# Side-chain edits in a minibinder against a DUF4468 domain-containing protein

The target is a DUF4468 domain-containing protein from the Chryseobacterium group.

Target sequence: MKKLLFGLFIFIFSVSFAQDKLSYSLIVKVDSLTKKEVLFDRVSNRMASLYGSNFKYEKDVIISDRNQGIIKLKFSKPYHKGDAFSNVAGDIFFTMTFLFKDGKSKIDLSDFEHVGNASMGVILNTEDYPYSNYKMFKGTMNKNWKNLRAYLDESKDSLLDLGESIVKKPGEAENNNW

Starting binder: EPPLTEEEMERYADEIEAIIDEADEEGGAFLPEQRRRVRELFEYLLRHAPNDPELEARLRFFAAMVLND

This is the structural model for those sequences.
């Protein structure tokens, strides 16, 4: 009886520590006759608009490969969510990756990292703050982590919608009937 | 005097978190008295913690975050 309860406890504890990096994704479907190269060209021509006036190709474009059908972009967002008692203001870095196939694109948001006055680090898909080697301030860090995760969960759809819009809208030359 | 044990350090950290929770409930800012006590507790932890560079870095990380210095 005691050995069985101990075994169950260890198993549950071990399962609780399995962790993956945070990511979000969207499959954007378009007309099946639209070739992947056309979808690539839409994004390649429009990706600067995702940055406003701040786009710098050599800094922001990690991968642009028309033959493999991939564009990978580096982004940062300010993170202003902070309490008077928890200065975790800083920046969230992440990547937006477009994969292209005929008639569809996959958009991934991934590689999230928080860097700030008190950096929370690489953002894992966990409910609790995962980087505590000490019990001290676990409650405070869990609260900060929950707020960071909620901010990203609230922000993700807007970011994916922007990516979707530049994939879906035909280029002017694509629809010319001449 | 021997360094603080992990259990002793946890008790001081718990006191700091209790002060944070109290201040958060009362209006979202430390009273001057609360801020002084929190600073005293962090200084005591840094002075008396075991000589471990990773632990010192962690304590300084928390102090910077909480005191916003």
């Amino acid at each position: 009886m005691k050995k069985l309860l101990f075994g169950l406890f260890i198993f549950i504890f071990s399962v609780s520590f399995a962790q993956d990096k945070l990511s979000y994704s969207l499959i954007v479907k378009v007309d099946s006759l639209t070739k992947k190269e056309v979808l690539f060209d839409r994004v390649s021509n429009r990706m600067a608009s995702l940055y406003g006036s701040n786009f710098k190709y050599e800094k922001d474009v990690i991968i642009s490969d028309r033959n493999q059908g991939i564009i990978k972009l580096k982004f940062s967002k300010p993170y202003h969510k902070g309490d008077a008692f928890s200065n975790v203001a800083g920046d969230i870095f992440f990547t937006m990756t477009f994969l292209f196939k005929d008639g569809k694109s996959k958009i991934d948001l991934s590689d999230f990292e928080h860097v700030g006055n008190a950096s929370m680090g690489v953002i894992l898909n966990t409910e609790d703050y995962p980087y505590s080697n000490y019990k001290m301030f676990k409650g405070t860090m869990n609260k900060n982590w929950k707020n960071l995760r909620a901010y990203l969960d609230e922000s993700k759809d807007s970011l994916l919608d922007l990516g979707e819009s530049i994939v879906k809208k035909p280029g002017e030359a694509e629809n010319n009937n001449w | 005097e021997p360094p603080l044990t992990e259990e002793e350090m946890e008790r001081y950290a718990d006191e700091i978190e209790a002060i944070i929770d109290e201040a958060d409930e009362e209006g979202g800012a430390f009273l001057p008295e609360q801020r002084r006590r929190v600073r005293e507790l962090f200084e005591y932890l840094l002075r008396h913690a075991p000589n471990d560079p990773e632990l010192e870095a962690r304590l300084r990380f928390f102090a910077a975050m909480v005191l916003n210095d």

All structures and outcomes described here come from computation, and none is measured.

1. When Ala13Glu/Phe42Tyr is introduced into the starting binder, the initial reference, predicted binding declines sharply. In the reference, Ala13 of helix 1 lies against target Met136 and Phe137, and Phe42 of helix 2 also meets Phe137. The variant has no reliable pose. Added charge and polarity plausibly suit this hydrophobic patch poorly.

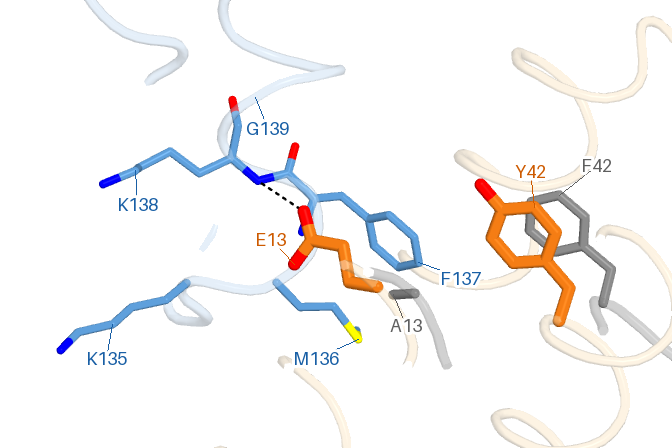
Ala13Glu/Phe42Tyr near target Met136 and Phe137, with old side chains gray, new ones orange and target residues blue. Throughout, dashed lines are the polar contacts of just the one model drawn; a bond that most other predictions lack is treated as absent in the text.

2. All told, the Ala23Arg/Phe30Tyr variant is predicted to bind much like the reference, which stays. Ala23 in helix 1 and Phe30 in the following loop originally rest on target Phe85; Arg23 only grazes it and Tyr30 makes no lasting contact. Binder Ile20 also leaves Phe85, and binder Asn68 loses its hydrogen bond to target Asn87. The contacts do not explain why these losses are tolerated.

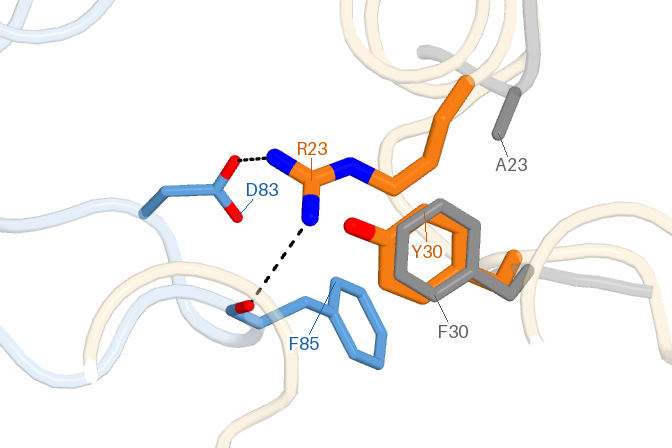
Ala23Arg/Phe30Tyr near target Asp83 and Phe85.

3. For Met9Leu/Met65Leu, the predicted effect is unfavorable. Binder position 9, in helix 1, brushes target Met136 with either side chain. In helix 3, Leu65 keeps the backbone hydrogen bond to target Asn87 and the packing on Ala118, but loses methionine's contacts with Val88 and Met141. Leucine's shorter reach may be responsible.

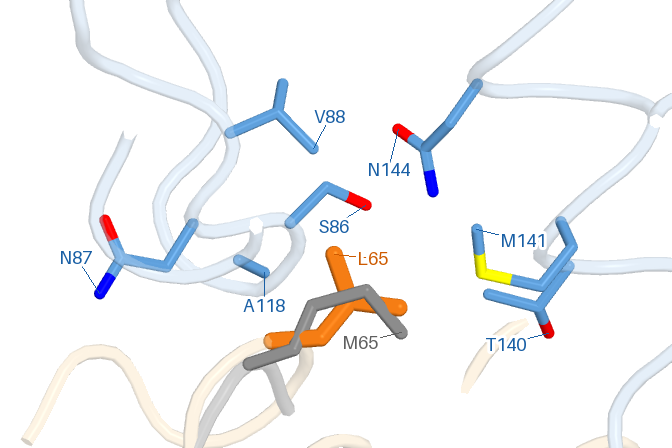
Met65Leu near target Asn87, Val88, Ala118 and Met141.

4. The Ala13Gly/Glu17Asp/Arg58Ile/Phe62Tyr variant looks like a large step backward in predicted binding, and its placement is uncertain. In the reference, binder Glu17 hydrogen-bonds to target Thr140 and the backbone of Gly139 and Thr140, while binder Arg58 lies on Tyr134 and binder Phe62 on Phe137 and Met141. Aspartate may be too short for those bonds, and glycine may loosen helix 1.

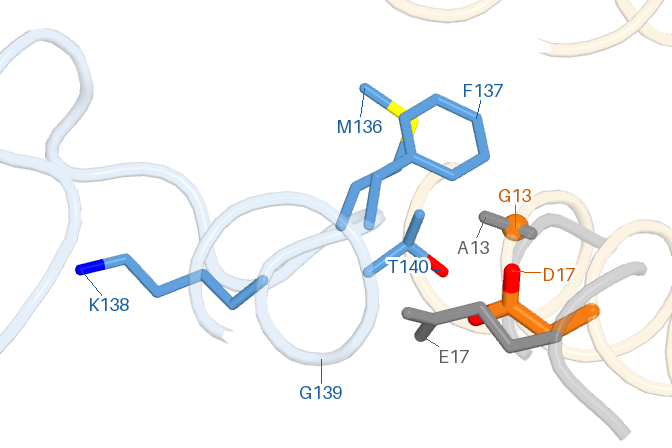
Glu17Asp and Ala13Gly near target Met136, Phe137, Gly139 and Thr140.

5. With Ile16Leu/Glu17Gln/Asp24Glu/Leu59Tyr, modelled binding falls steeply and no dependable pose emerges. In the reference, binder Ile16 touches target Phe137, binder Asp24 forms a salt bridge with Lys143, and binder Leu59 meets Met136. Glutamine removes the charge at position 17, and tyrosine may crowd Met136, but the edits cannot be separated.

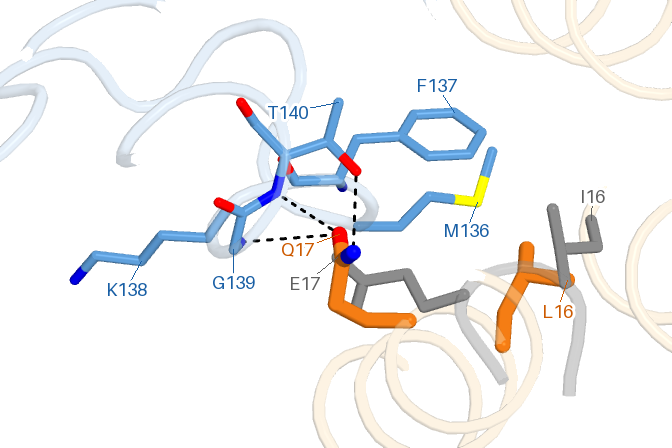
Glu17Gln and Ile16Leu near target Phe137, Gly139 and Thr140.

6. Overall, the Gly28Leu/Ala29Val/Met65Asn variant is expected to bind far more weakly, with no credible pose. The original binder loop residues Gly28 and Ala29 merely skim target Ala84 and Phe85. Larger side chains could distort that loop, while the short, polar Asn65 probably cannot replace methionine against target Val88, Ala118 and Met141.

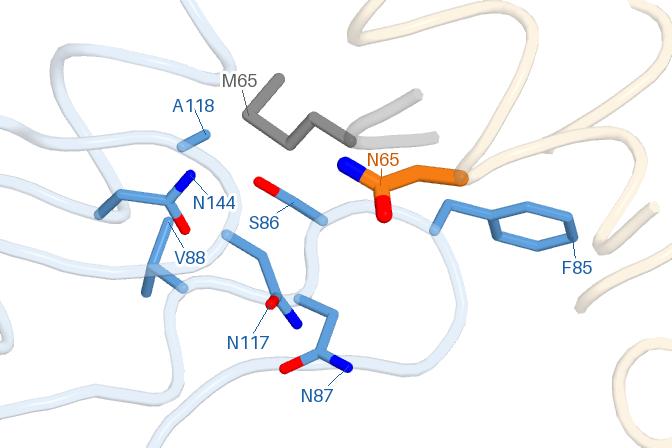
Met65Asn near target Asn87, Val88 and Ala118.

7. The prediction for Ala23Tyr/Leu59Phe/Ala64Lys/Val66Ala is strongly unfavorable, and the binder cannot be placed with confidence. Aromatic rings replace smaller residues facing target Phe85 and Met136. In helix 3, the original Ala64 only grazes target Asn117, and Val66 grazes Ala84 and Phe85. Crowding at position 59 would fit both this variant and variant 5, though neither isolates it.

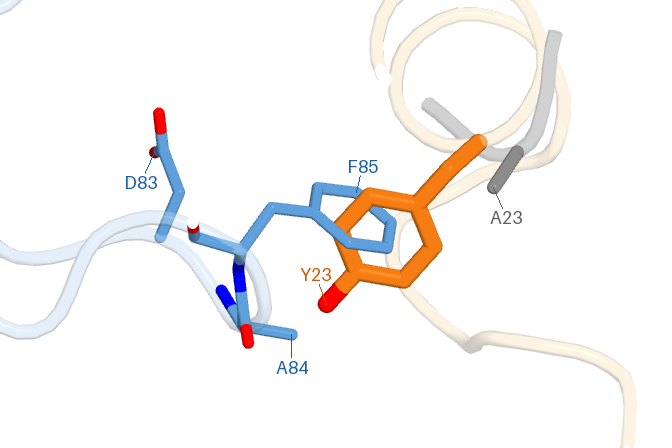
Ala23Tyr near target Ala84 and Phe85, with the variant laid onto the reference pose.

8. The Asn51Pro/Arg58Phe/Phe61Tyr/Phe62Gln variant looks like an improvement in predicted binding and becomes the reference. In helix 3, Phe58 extends arginine's contact with target Tyr134 to Met136, Phe137 and Met141. Tyr61 stays on target Ala118, trades Met141 for Ser119, and hydrogen-bonds to the Ser119 backbone. Gln62 still packs on target Phe137 and Met141, and loop position 51 remains without stable contact. Binder Leu55 gains a backbone hydrogen bond to target Tyr134, while binder Met65 loses Met141. Broader hydrophobic coverage and the new hydrogen bonds plausibly share the credit.

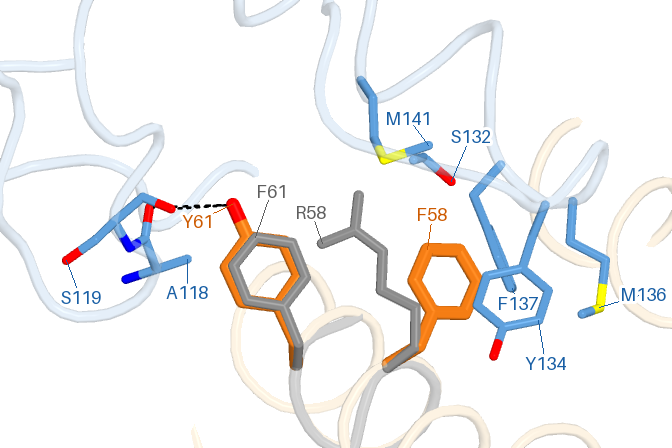
Arg58Phe and Phe61Tyr near target Ser119, Tyr134, Met136, Phe137 and Met141, with the old binder laid onto the new pose.

9. When Met9Lys/Leu55Ile enters this reference, computed binding declines markedly. Binder Met9 now packs on target Met136, which Lys9 hardly reaches. Ile55, in helix 3, still meets target Tyr134 but lacks the backbone hydrogen bond. A charge beside methionine and a β-branched residue in the helix could each contribute.

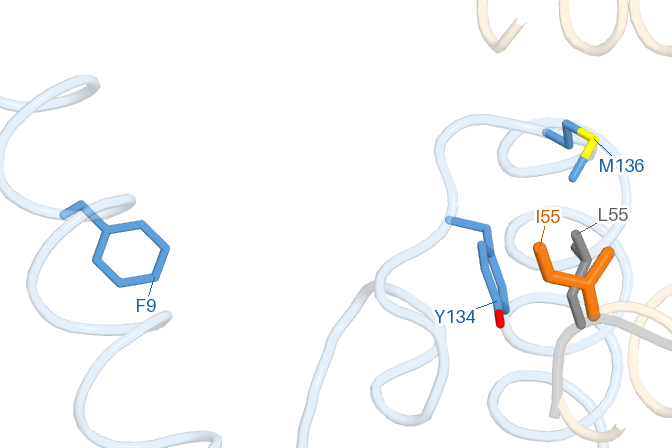
Leu55Ile near target Tyr134 and Met136.

10. On balance, the Glu10Asp/Tyr61Asp/Val66Ser variant is predicted to bind much more weakly, and its pose is unresolved. In the reference, binder Glu10 lies against target Lys135, and binder Val66 brushes Phe85. Asp61 removes the ring that covers target Ala118 and Ser119, and probably cannot reach far enough to preserve the hydrogen bond.

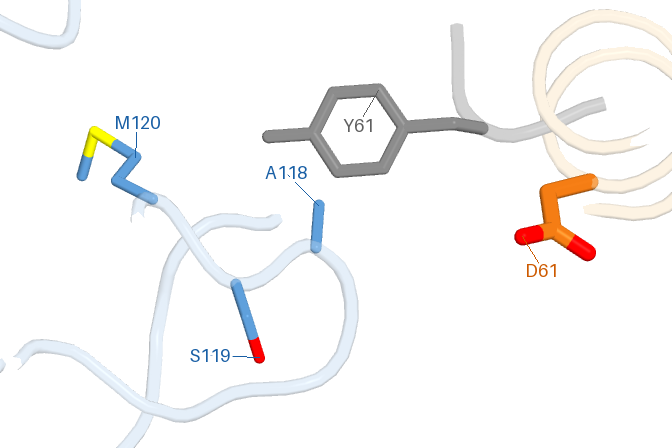
Tyr61Asp near target Ala118, Ser119 and Met120, with the variant laid onto the reference pose.

11. For Glu1Ser/Glu22Gln/Ala63Lys, essentially no effect is predicted, and the reference is retained. These binder positions, at the N terminus and in helices 1 and 3, have no persistent target contact before or after. A like-charge approach between binder Asp24 and target Asp83 disappears without evident benefit.

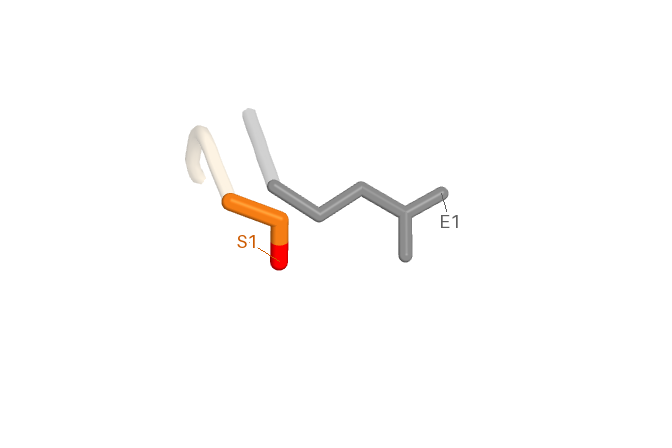
Glu1Ser, with no target residue close enough to be drawn.

12. In the model, Met9Val/Glu10Gln/Leu55Phe/Phe58Val amounts to a major step backward and yields no trustworthy pose. The original residues together cover the target from Tyr134 to Phe137. Valine is probably too small to reproduce the broad packing of binder Phe58, although the other edits may also matter.

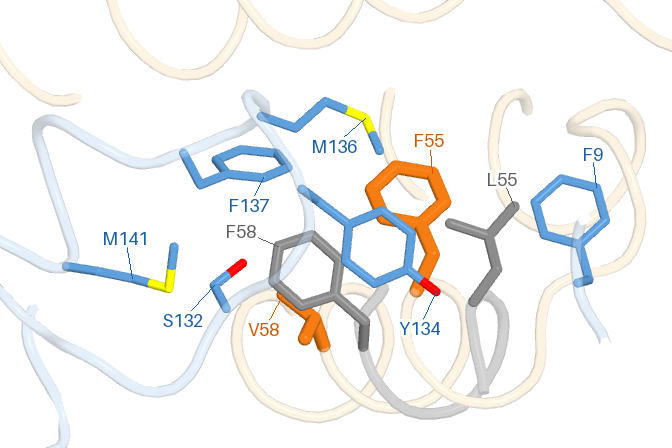
Phe58Val and Leu55Phe near target Tyr134, Met136 and Phe137, with the variant laid onto the reference pose.

13. When Ala64Leu/Met65Phe/Asn68Gly is introduced, predicted binding improves, and the variant becomes the reference. Binder Ala64 only brushes target Asn87, whereas Leu64 packs on Asn117 and Ala118. Phe65 keeps methionine's contacts with target Ser86, Val88 and Ala118, adds Met120, Thr140, Met141 and Asn144, and strengthens its backbone's hydrogen-bonding network with Asn87. Gly68 gives up asparagine's hydrogen bond to that residue, and target Met141 passes from binder Phe58 to Tyr61. The ring at position 65 appears to fill a recess that leucine and asparagine would underfill, though its contribution is not isolated.

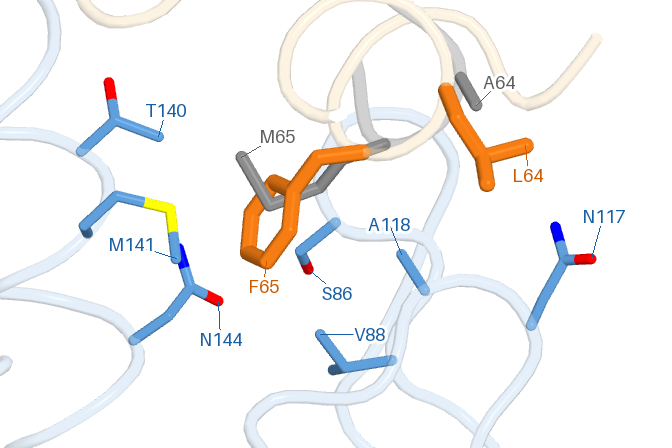
Met65Phe and Ala64Leu near target Val88, Asn117, Ala118, Met141 and Asn144.

14. Taken together, Ile20Glu/Phe42Tyr/Phe58His is expected to weaken binding greatly. Binder Glu20 stays on target Phe85 and adds a hydrogen bond to Thr140, binder Asp21 gains a salt bridge with Lys143, and binder Tyr42 still meets Phe137. His58, however, keeps only target Tyr134, losing Met136 and Phe137. The polar gains apparently fail to offset reduced hydrophobic coverage.

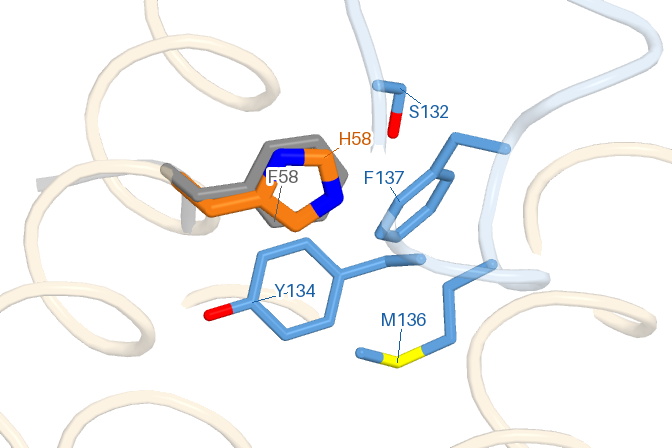
Phe58His near target Tyr134, Met136 and Phe137.

15. For Met9Leu/Ala63Lys, the predicted effect is favorable, and both edits are carried forward. Binder Leu9 packs on target Met136, which Met9 only grazes in the current reference, while position 63 remains without steady contact. The added packing is a likely explanation, since Lys63 accompanies no gain in variant 11. Leu9 does not make this packing in variant 3, so any benefit may depend on the surrounding residues.

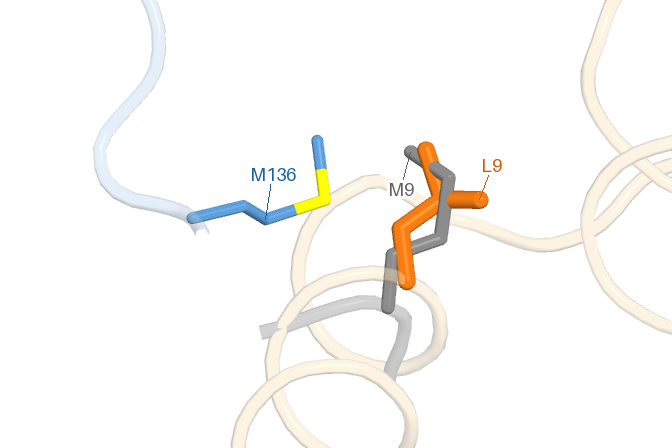
Met9Leu beside target Met136.

The best design combines the edits of variants 8, 13 and 15. It has a confidently modelled interface and is predicted to bind far better than the starting binder.

Final binder: EPPLTEEELERYADEIEAIIDEADEEGGAFLPEQRRRVRELFEYLLRHAPPDPELEAFLRYQKLFVLGD

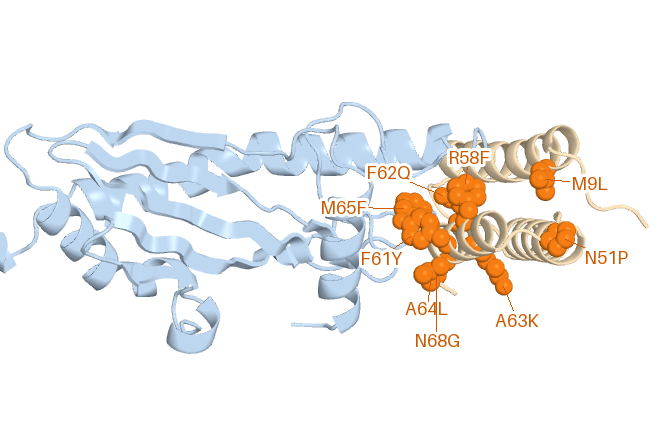
The final complex, with the target pale blue, the binder pale orange and side chains that differ from the start as orange spheres.

The predictions favor broad, largely hydrophobic coverage of target Tyr134, Met136, Phe137 and Met141. The binder supplies this with phenylalanine at 58, supported by Leu9, Ala13, Ile16, Phe42, Leu55 and Gln62. Around target Val88, Asn117, Ala118 and Ser119, they favor phenylalanine at binder position 65, leucine at 64 and a hydrogen-bonding tyrosine at 61. Polar anchoring comes from binder Glu17 at target Thr140, binder Asp24 at Lys143, and the binder backbone at Asn87 and Tyr134. The binder's packing on target Phe85 seems more forgiving.

With the caution that edits always come in groups, the predictions argue against charge at binder positions 9, 13, 20 and 61, smaller side chains at 58 and 65, aromatic bulk at 59, tyrosine at 42, and replacement of Glu17 or Leu55.